Mutating a nanobody against an anti-sigma factor antagonist

The target is an anti-sigma factor antagonist from Lachnospiraceae.

Target sequence: MEQFQVKGRTLVIRMPKELDHHTTGQIPGIADRMIGEKNIQRIEFDFRDTGFMDSSGIGVIMGRYQKLRLLGGSVAVTHVSDRIWRILHLAGVTKVIEVEKERNWKESK

Starting nanobody, numbered sequentially along the chain: EVQLVESGGGVVQPGGSLRLSCVASRIIVGLALMAWYRQTPGNQRDWLATILSGGFSFYADSVKGRFTVSRDNAKNTVYLQMNSLRPEDTALYYCRDIDNDYWGQGTLVTVSS

Computed backbone of the complex, before any changes:
């Protein structure tokens, strides 16, 4: 499944365009199963396609954070837009887990 | 309009406890992204704790283990239980509806011997 990619002991989850109560669906269940079955030590939530997120979306992130922390693992959020970063920052998520904004690729040339 | 009214602040000795309340109107706190902050003079408001619509909560390192956020959906109220208070906890405490960017007026907590 392209949405869930295992790279070593890191699970990368491609988050949907809108992350809310209707779209979080099976993400928690699948992620939790993969943590156990694949011995995952790190989850990266990839927000490159995500333009909207509410409290349900934060719950998905923080639920996996709590589980992985009990196992000695970690969580990161990557490729967030400025808007998503602000929501995460105001909610205190940036003080608890690593959150990286989408980078400007012009300098890579 | 959303209105948030904090209460429960006061003067307390170090090691003491206080329970702050945030009564909301025109939103449902159980469905909202609610958080507590505090502010000392001349500084930005510091995030303390967040409670999600599902009831999951998380905390800044400075207050983890001493503060607990909770809510009572029937009273449309969010609480901040503050234990083992220290002089550095002296501040104006605010609740916030993050999604709608509404703040309460704040309630003052003074911890002094």
């Amino acid at each position: 499944m392209e949405q869930f990619q295992v790279k070593g002991r890191t699970l990368v989850i491609r988050m949907p365009k809108e992350l809310d109560h209707h779209t979080t669906g099976q993400i928690p269940g699948i992620a939790d199963r993969m943590i156990g079955e694949k011995n995952i030590q790190r989850i990266e939530f990839d927000f490159r396609d995500t333009g909207f997120m509410d409290s349900s979306g934060i719950g998905v992130i923080m639920g996996r954070y709590q589980k992985l922390r009990l196992l000695g693992g970690s969580v990161a959020v990557t490729h967030v837009s400025d808007r998503i970063w602000r929501i995460l920052h105001l909610a205190g998520v940036t003080k608890v887990i690593e959150v990286e904004k989408e980078r400007n690729w012009k300098e890579s040339k | 309009e959303v209105q948030l009214v904090e209460s429960g602040g006061g003067v307390v000795q170090p090691g003491g406890s206080l329970r702050l309340s945030c009564v909301a109107s025109r939103i449902i706190v159980g469905l909202a992204l609610m958080a507590w902050y505090r502010q000392t003079p001349g500084n930005q408001r510091d995030w303390l704790a967040t409670i999600l619509s599902g009831g999951f909560s998380f905390y800044a390192d400075s207050v983890k283990g001493r503060f607990t956020v909770s809510r009572d959906n029937a009273k449309n109220t969010v609480y901040l239980q503050m234990n083992s208070l220290r002089p550095e906890d002296t501040a104006l405490y605010y609740c916030r509806d993050i999604d709608n960017d509404y703040w309460g007026q704040g309630t003052l907590v003074t911890v002094s011997s």

All structures and binding effects here are computed estimates that have not been tested by experiment.

Candidate 1. Mutating the binder's phenylalanine 58 to methionine, in CDR2, is predicted to diminish binding greatly. The original ring lies against target Ile58, Met62, Ala91, Gly92 and Val93, a largely nonpolar patch. With methionine, the complex has no reliable modelled arrangement. A flexible chain probably cannot cover this patch as a broad, rigid ring does.

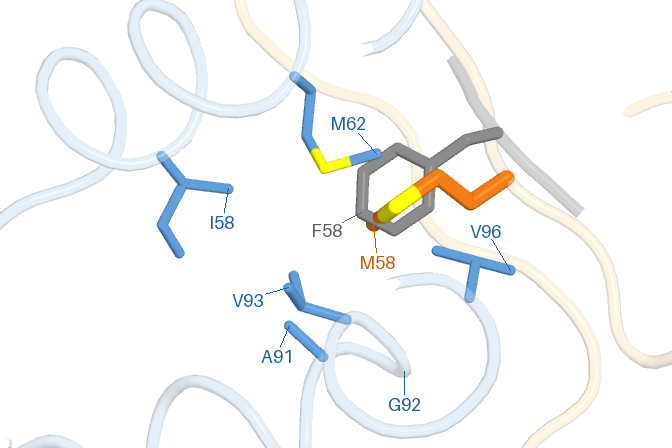
Phenylalanine 58 to methionine, with the old side chain gray, the new one orange and target residues, including Ile58, Met62 and Val93, blue. The close-ups each come from a single predicted structure, whose polar contacts are dashed; some don't hold up in repeat predictions, and the text doesn't count them.

Candidate 2. Changing leucine 31 to serine, in CDR1, is predicted to boost binding. Neither side chain makes lasting contact with the target, so the contacts do not explain the gain. This candidate replaces the starting sequence as the working design, the one on which further mutations are made.

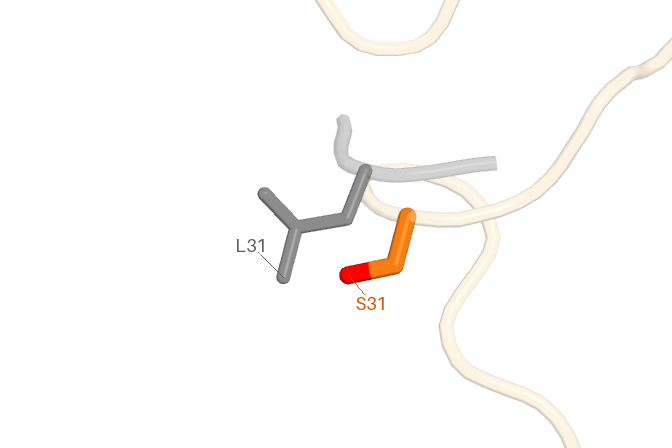
Leucine 31 to serine, with no target residue near enough to be drawn.

Candidate 3. With leucine 52 to tyrosine, in CDR2, the modelled interaction gets much weaker. The binder's leucine rests against target Ile58, a natural pairing of two aliphatic side chains. The tyrosine variant yields no dependable complex, perhaps because a larger ring with a polar tip fits that space poorly. Leu52 stays.

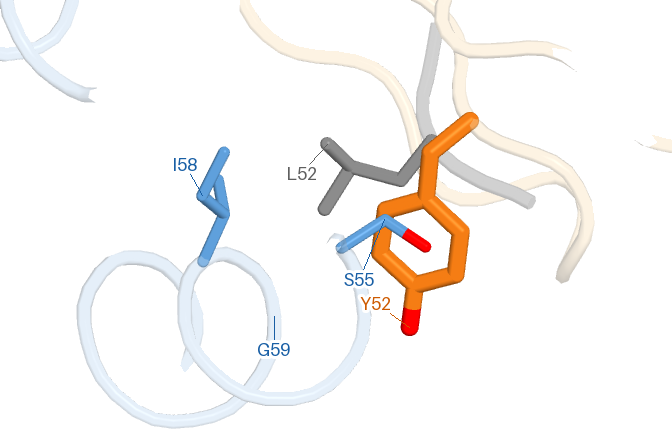
Leucine 52 to tyrosine, beside target Ser55, Ile58 and Gly59.

Candidate 4. Threonine 50 to isoleucine together with leucine 52 to valine, both in CDR2, is strongly disfavored by the calculation. The binder's Thr50 touches target Ala91 and forms a hydrogen bond to its backbone, which an isoleucine side chain cannot do. Valine also has less reach than leucine toward target Ile58. The variant cannot be placed with confidence, and either mutation could be responsible.

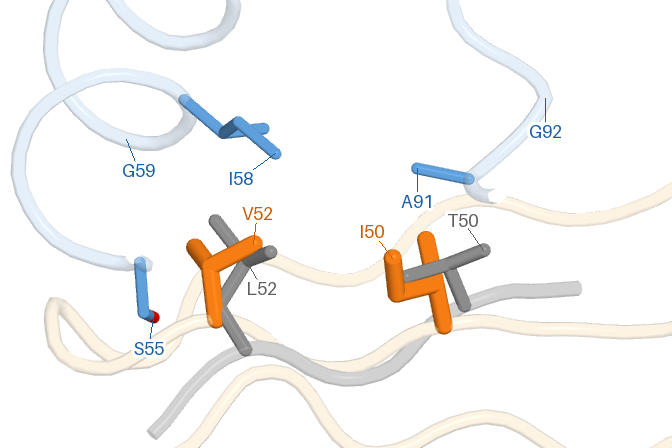
Threonine 50 to isoleucine and leucine 52 to valine, with target Ser55, Ile58, Ala91 and Gly92.

Candidate 5. Threonine 50 to valine, on its own, is predicted to diminish binding sharply. Valine has nearly the shape of threonine but carries a methyl group in place of the hydroxyl. Since even this small exchange leaves no trustworthy complex, the hydrogen bond to the backbone of target Ala91 appears to matter greatly.

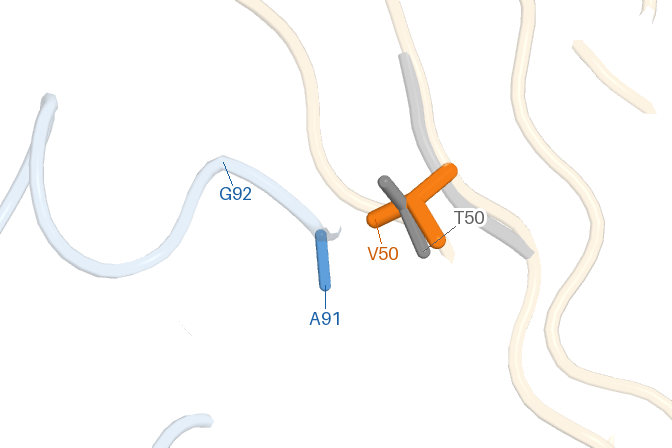
Threonine 50 to valine, overlaid on the working design's pose near target Ala91 and Gly92.

Candidate 6. Combining phenylalanine 56 to methionine with phenylalanine 58 to valine makes the modelled interaction far weaker. In the working design, Phe56 of CDR2 leans on target Met62 and Gln66, while Phe58 covers the adjoining nonpolar patch. Without both rings, the binder's placement is uncertain. The first candidate makes position 58 a likely cause, but this pair cannot reveal the role of position 56.

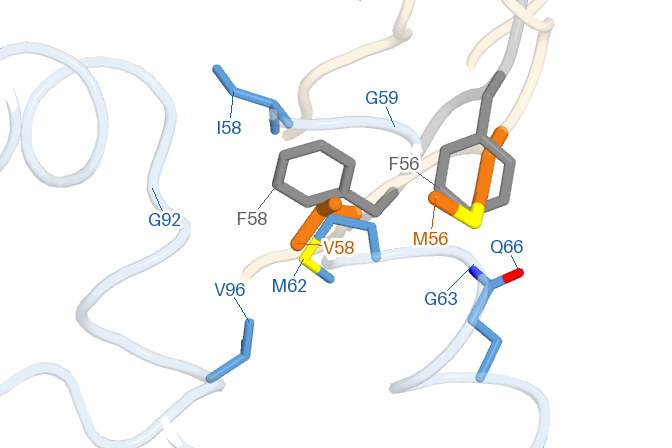
Phenylalanine 56 to methionine and phenylalanine 58 to valine, with target Ile58, Met62, Gln66 and Gly92.

Candidate 7. The calculation heavily disfavors serine 57 to aspartate paired with phenylalanine 58 to leucine, both in CDR2. The serine only grazes target Gln66, and the aspartate finds no lasting partner. Leucine keeps the contacts with target Met62 and Val93 but gives up Ile58, Ala91 and Gly92. Elsewhere, the binder's Ser53 loses its hydrogen bonds to target Ser55, which the binder's Leu33 now touches. Reduced coverage of the nonpolar patch is a plausible cause.

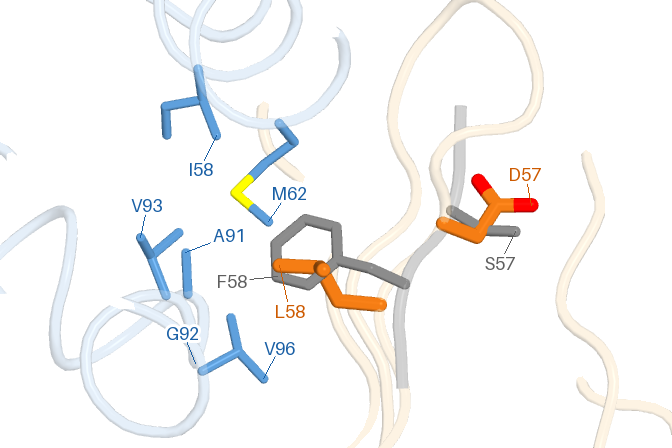
Serine 57 to aspartate and phenylalanine 58 to leucine, with target Ile58, Met62, Ala91 and Val93.

Candidate 8. Phenylalanine 58 to leucine alone is predicted to diminish binding by a wide margin. This time no credible complex emerges, so the leucine is enough to cause a large loss without the aspartate. Hydrophobicity by itself seems insufficient between target Met62 and Val93, where the size and flat face of the ring probably count.

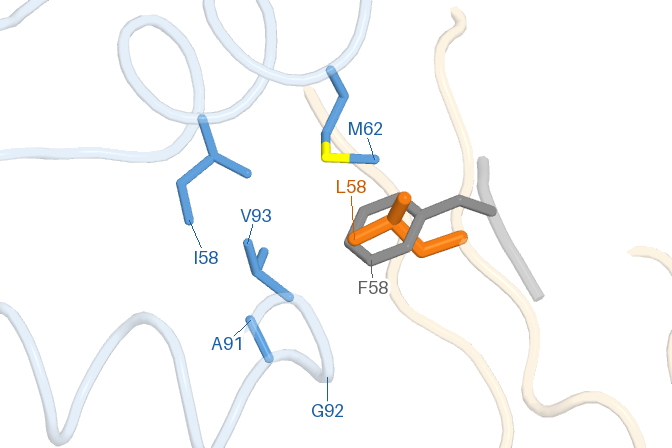
Phenylalanine 58 to leucine, among target Ile58, Met62, Ala91, Gly92 and Val93.

Candidate 9. When threonine 50 to arginine is joined by arginine 96 to phenylalanine, in CDR3, the modelled interaction gets much weaker. The binder's Arg96 sits near target Arg86 in the working design, so removing its charge might relieve some repulsion. At position 50, however, a long charged chain replaces the compact hydrogen-bond partner of target Ala91. The complex is not reliably modelled, and any separate effect of Phe96 is hidden.

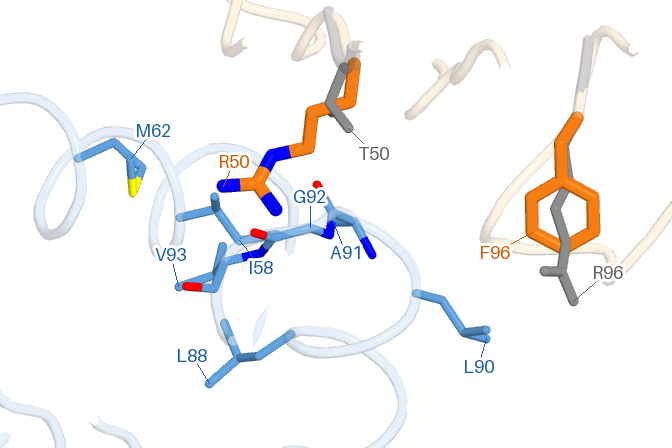
Threonine 50 to arginine and arginine 96 to phenylalanine, overlaid on the working design's pose near target Leu90, Ala91 and Gly92.

Candidate 10. Glycine 30 to arginine in CDR1, with glycine 54 to alanine in CDR2, leaves predicted binding about the same. Neither binder position engages the target consistently before or after. The loops seem to accommodate the added side chains without benefit, and the working design keeps both glycines.

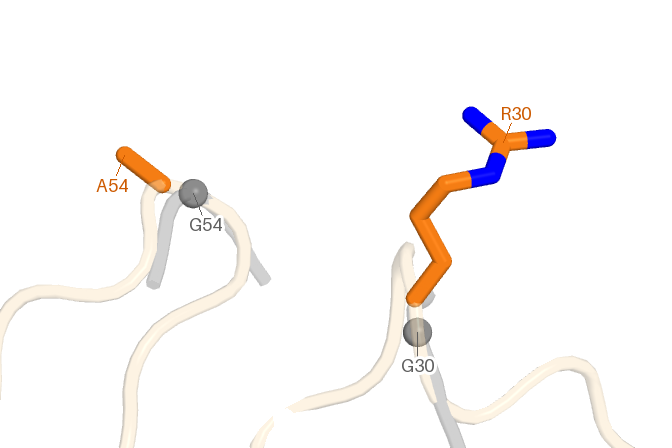
Glycine 30 to arginine and glycine 54 to alanine, with no target residue within drawing range.

Candidate 11. The calculation is essentially indifferent to serine 53 to arginine, in CDR2, combined with arginine 96 to alanine. The binder's serine forms hydrogen bonds to target Ser55 through both backbone and side chain, whereas arginine merely brushes target His21. Ala96 has no lasting contact and removes the positive charge near target Arg86. A loss and a gain may cancel, or both mutations may matter little. Neither is carried forward.

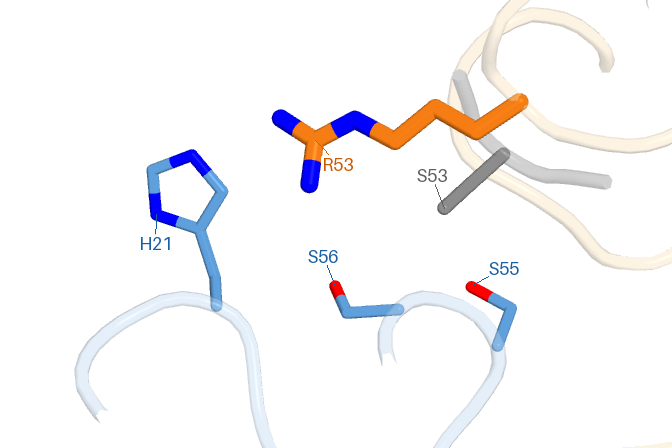
Serine 53 to arginine, with target His21, Ser55 and Ser56.

Candidate 12. Serine 53 to methionine plus phenylalanine 58 to valine is predicted to diminish binding severely. Methionine lacks the hydroxyl that bonds to target Ser55, and valine is much smaller than the ring that spans target Met62 and Val93. No convincing complex results. Because Ser53 was replaced at little net cost in the previous pair, position 58 is the likelier cause.

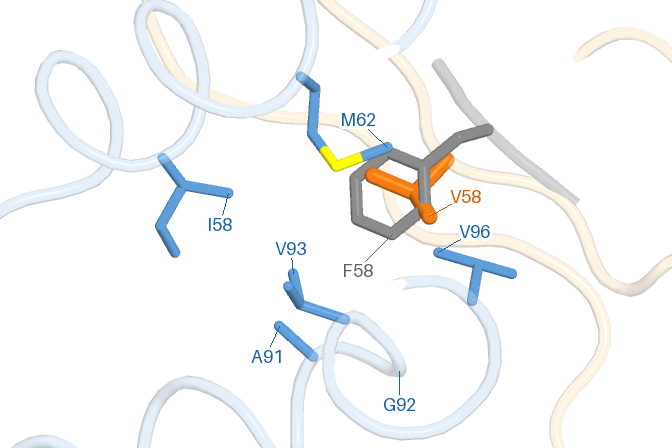
Phenylalanine 58 to valine, facing target Ile58, Met62, Ala91 and Val93.

Candidate 13. Leucine 52 to tyrosine alongside serine 53 to arginine is strongly disfavored by the calculation. These binder positions normally meet target Ile58 and Ser55, respectively, but the variant's placement is too uncertain to assign new contacts. Tyr52 alone already produced a large predicted loss, and Arg53 does not rescue it.

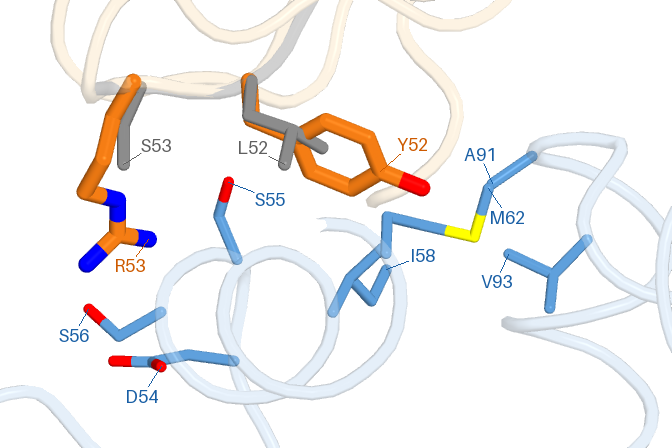
Leucine 52 to tyrosine and serine 53 to arginine, overlaid on the working design's pose near target Asp54, Ser55 and Ile58.

Candidate 14. With leucine 33 to isoleucine in CDR1 and isoleucine 98 to valine in CDR3, the modelled interaction gets stronger. Position 33 trades contacts with target Ile58 and Ala91 for one with Ser55. The smaller Val98 still nestles against target Leu90 and Ala91 and also reaches Ile87, while the binder's Asp101 gains a salt bridge to target Arg86. These modest changes in shape may let the surfaces settle together better, although neither mutation can be credited alone. Both enter the working design.

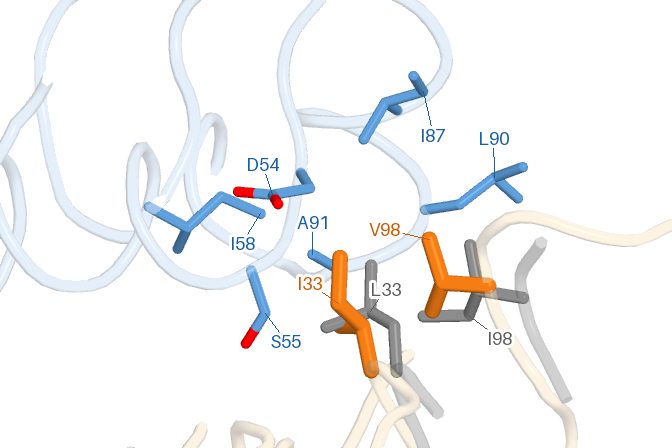
Leucine 33 to isoleucine and isoleucine 98 to valine, with target Ser55, Ile58, Ile87, Leu90 and Ala91.

Candidate 15. Threonine 50 to arginine with aspartate 101 to glutamate, in CDR3, is predicted to diminish binding greatly. Glutamate retains the charge that pairs with target Arg86, but without a dependable complex the fate of that salt bridge is unknown. Every candidate lacking Thr50 has fared similarly, which points again to its hydrogen bond with target Ala91.

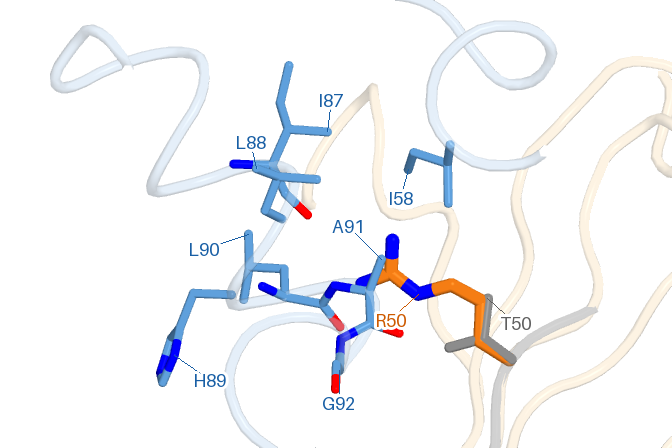
Threonine 50 to arginine, overlaid on the working design's pose near target Ile58, Leu90, Ala91 and Gly92.

Candidate 16. Phenylalanine 56 to leucine, together with asparagine 100 to arginine in CDR3, is favored by the calculation. Leucine preserves the contacts with target Met62 and Gln66, suggesting that this spot needs no aromatic ring. Position 100 has no lasting target contact in either form, and the binder's Asp101 loses its salt bridge to target Arg86. The contacts offer no clear reason for the gain and do not show which mutation supplies it. The working design takes both.

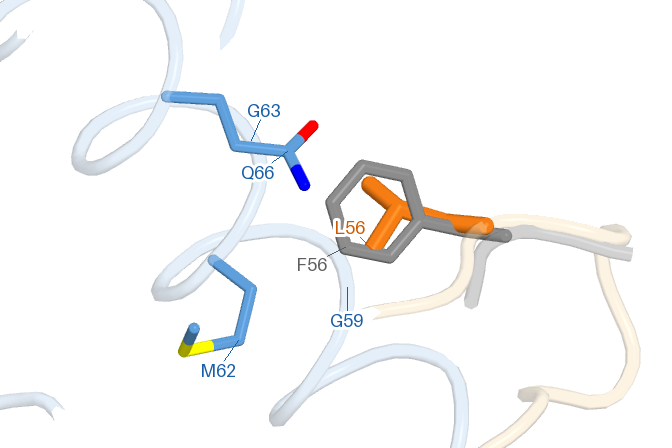
Phenylalanine 56 to leucine, beside target Gly59, Met62, Gly63 and Gln66.

Candidate 17. Isoleucine 33 to tyrosine with arginine 96 to isoleucine makes the modelled interaction weaker. Where Ile33 touches target Ser55, tyrosine lies against Asp54, Ser55 and Ile58 and forms hydrogen bonds to the backbones of Asp54 and Ser55. Position 96 touches target Leu90 both before and after. The binder's Tyr37 and Asp101 also gain nonpolar contact with Leu90. However, the binder's Ser53 loses its backbone hydrogen bond to target Ser55, and Phe58 exchanges target Ile58 for Gly92. The new contacts may come at the expense of a better CDR2 fit, and neither mutation is kept.

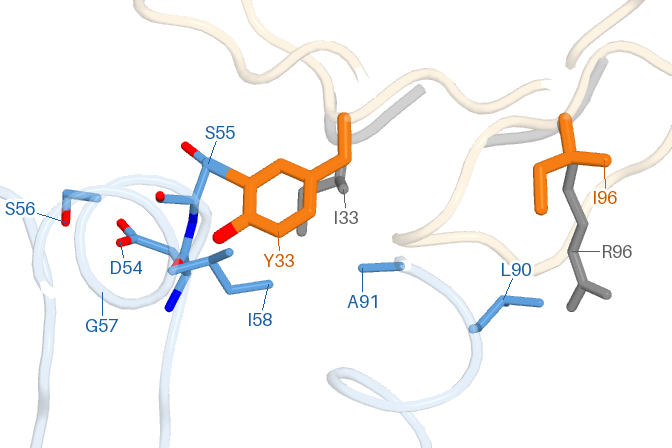
Isoleucine 33 to tyrosine and arginine 96 to isoleucine, with target Asp54, Ser55, Ile58 and Leu90.

The best design overall is candidate 16. It carries leucine 31 to serine, leucine 33 to isoleucine, phenylalanine 56 to leucine, isoleucine 98 to valine and asparagine 100 to arginine. Its interface is modelled with confidence, and the calculation favors it far above the starting nanobody.

Final sequence: EVQLVESGGGVVQPGGSLRLSCVASRIIVGSAIMAWYRQTPGNQRDWLATILSGGLSFYADSVKGRFTVSRDNAKNTVYLQMNSLRPEDTALYYCRDVDRDYWGQGTLVTVSS

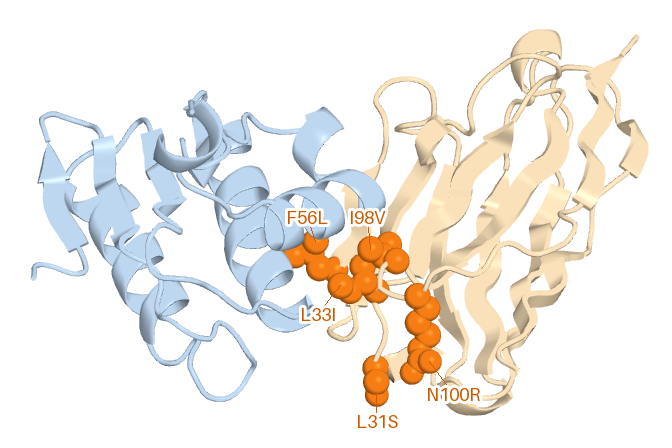
The whole final complex, with the target pale blue, the binder pale orange and the side chains that differ from the start as orange spheres.

For this target, the predictions favor a binder that covers the nonpolar surface around Ile58, Met62, Leu90, Ala91 and Val93 and supplies hydrogen bonds to the nearby backbone. The clearest preferences lie in CDR2: a phenylalanine ring at position 58, a small hydroxyl-bearing threonine at 50 for the backbone of target Ala91, and leucine at 52 against target Ile58. The binder's framework residues Tyr37 and Trp47 bond to the backbones of target Leu90 and Ala91, respectively, and Trp47 also lies against target Gly92, Lys95 and Val96, though neither framework residue was varied.

Around that core, the favored design uses aliphatic side chains: Ile33 against target Ser55, Leu56 against target Met62 and Gln66, and Val98 against target Leu90 and Ala91. The binder's Ser53 bonds to target Ser55 and its Arg96 touches target Leu90, but that pair appears replaceable. The calculations argue against exchanging the ring at 58 for a nonaromatic chain, removing the hydroxyl at 50 or putting tyrosine at 52. They also caution against bulk at 33, tried only alongside another mutation, where added contacts did not bring stronger predicted binding.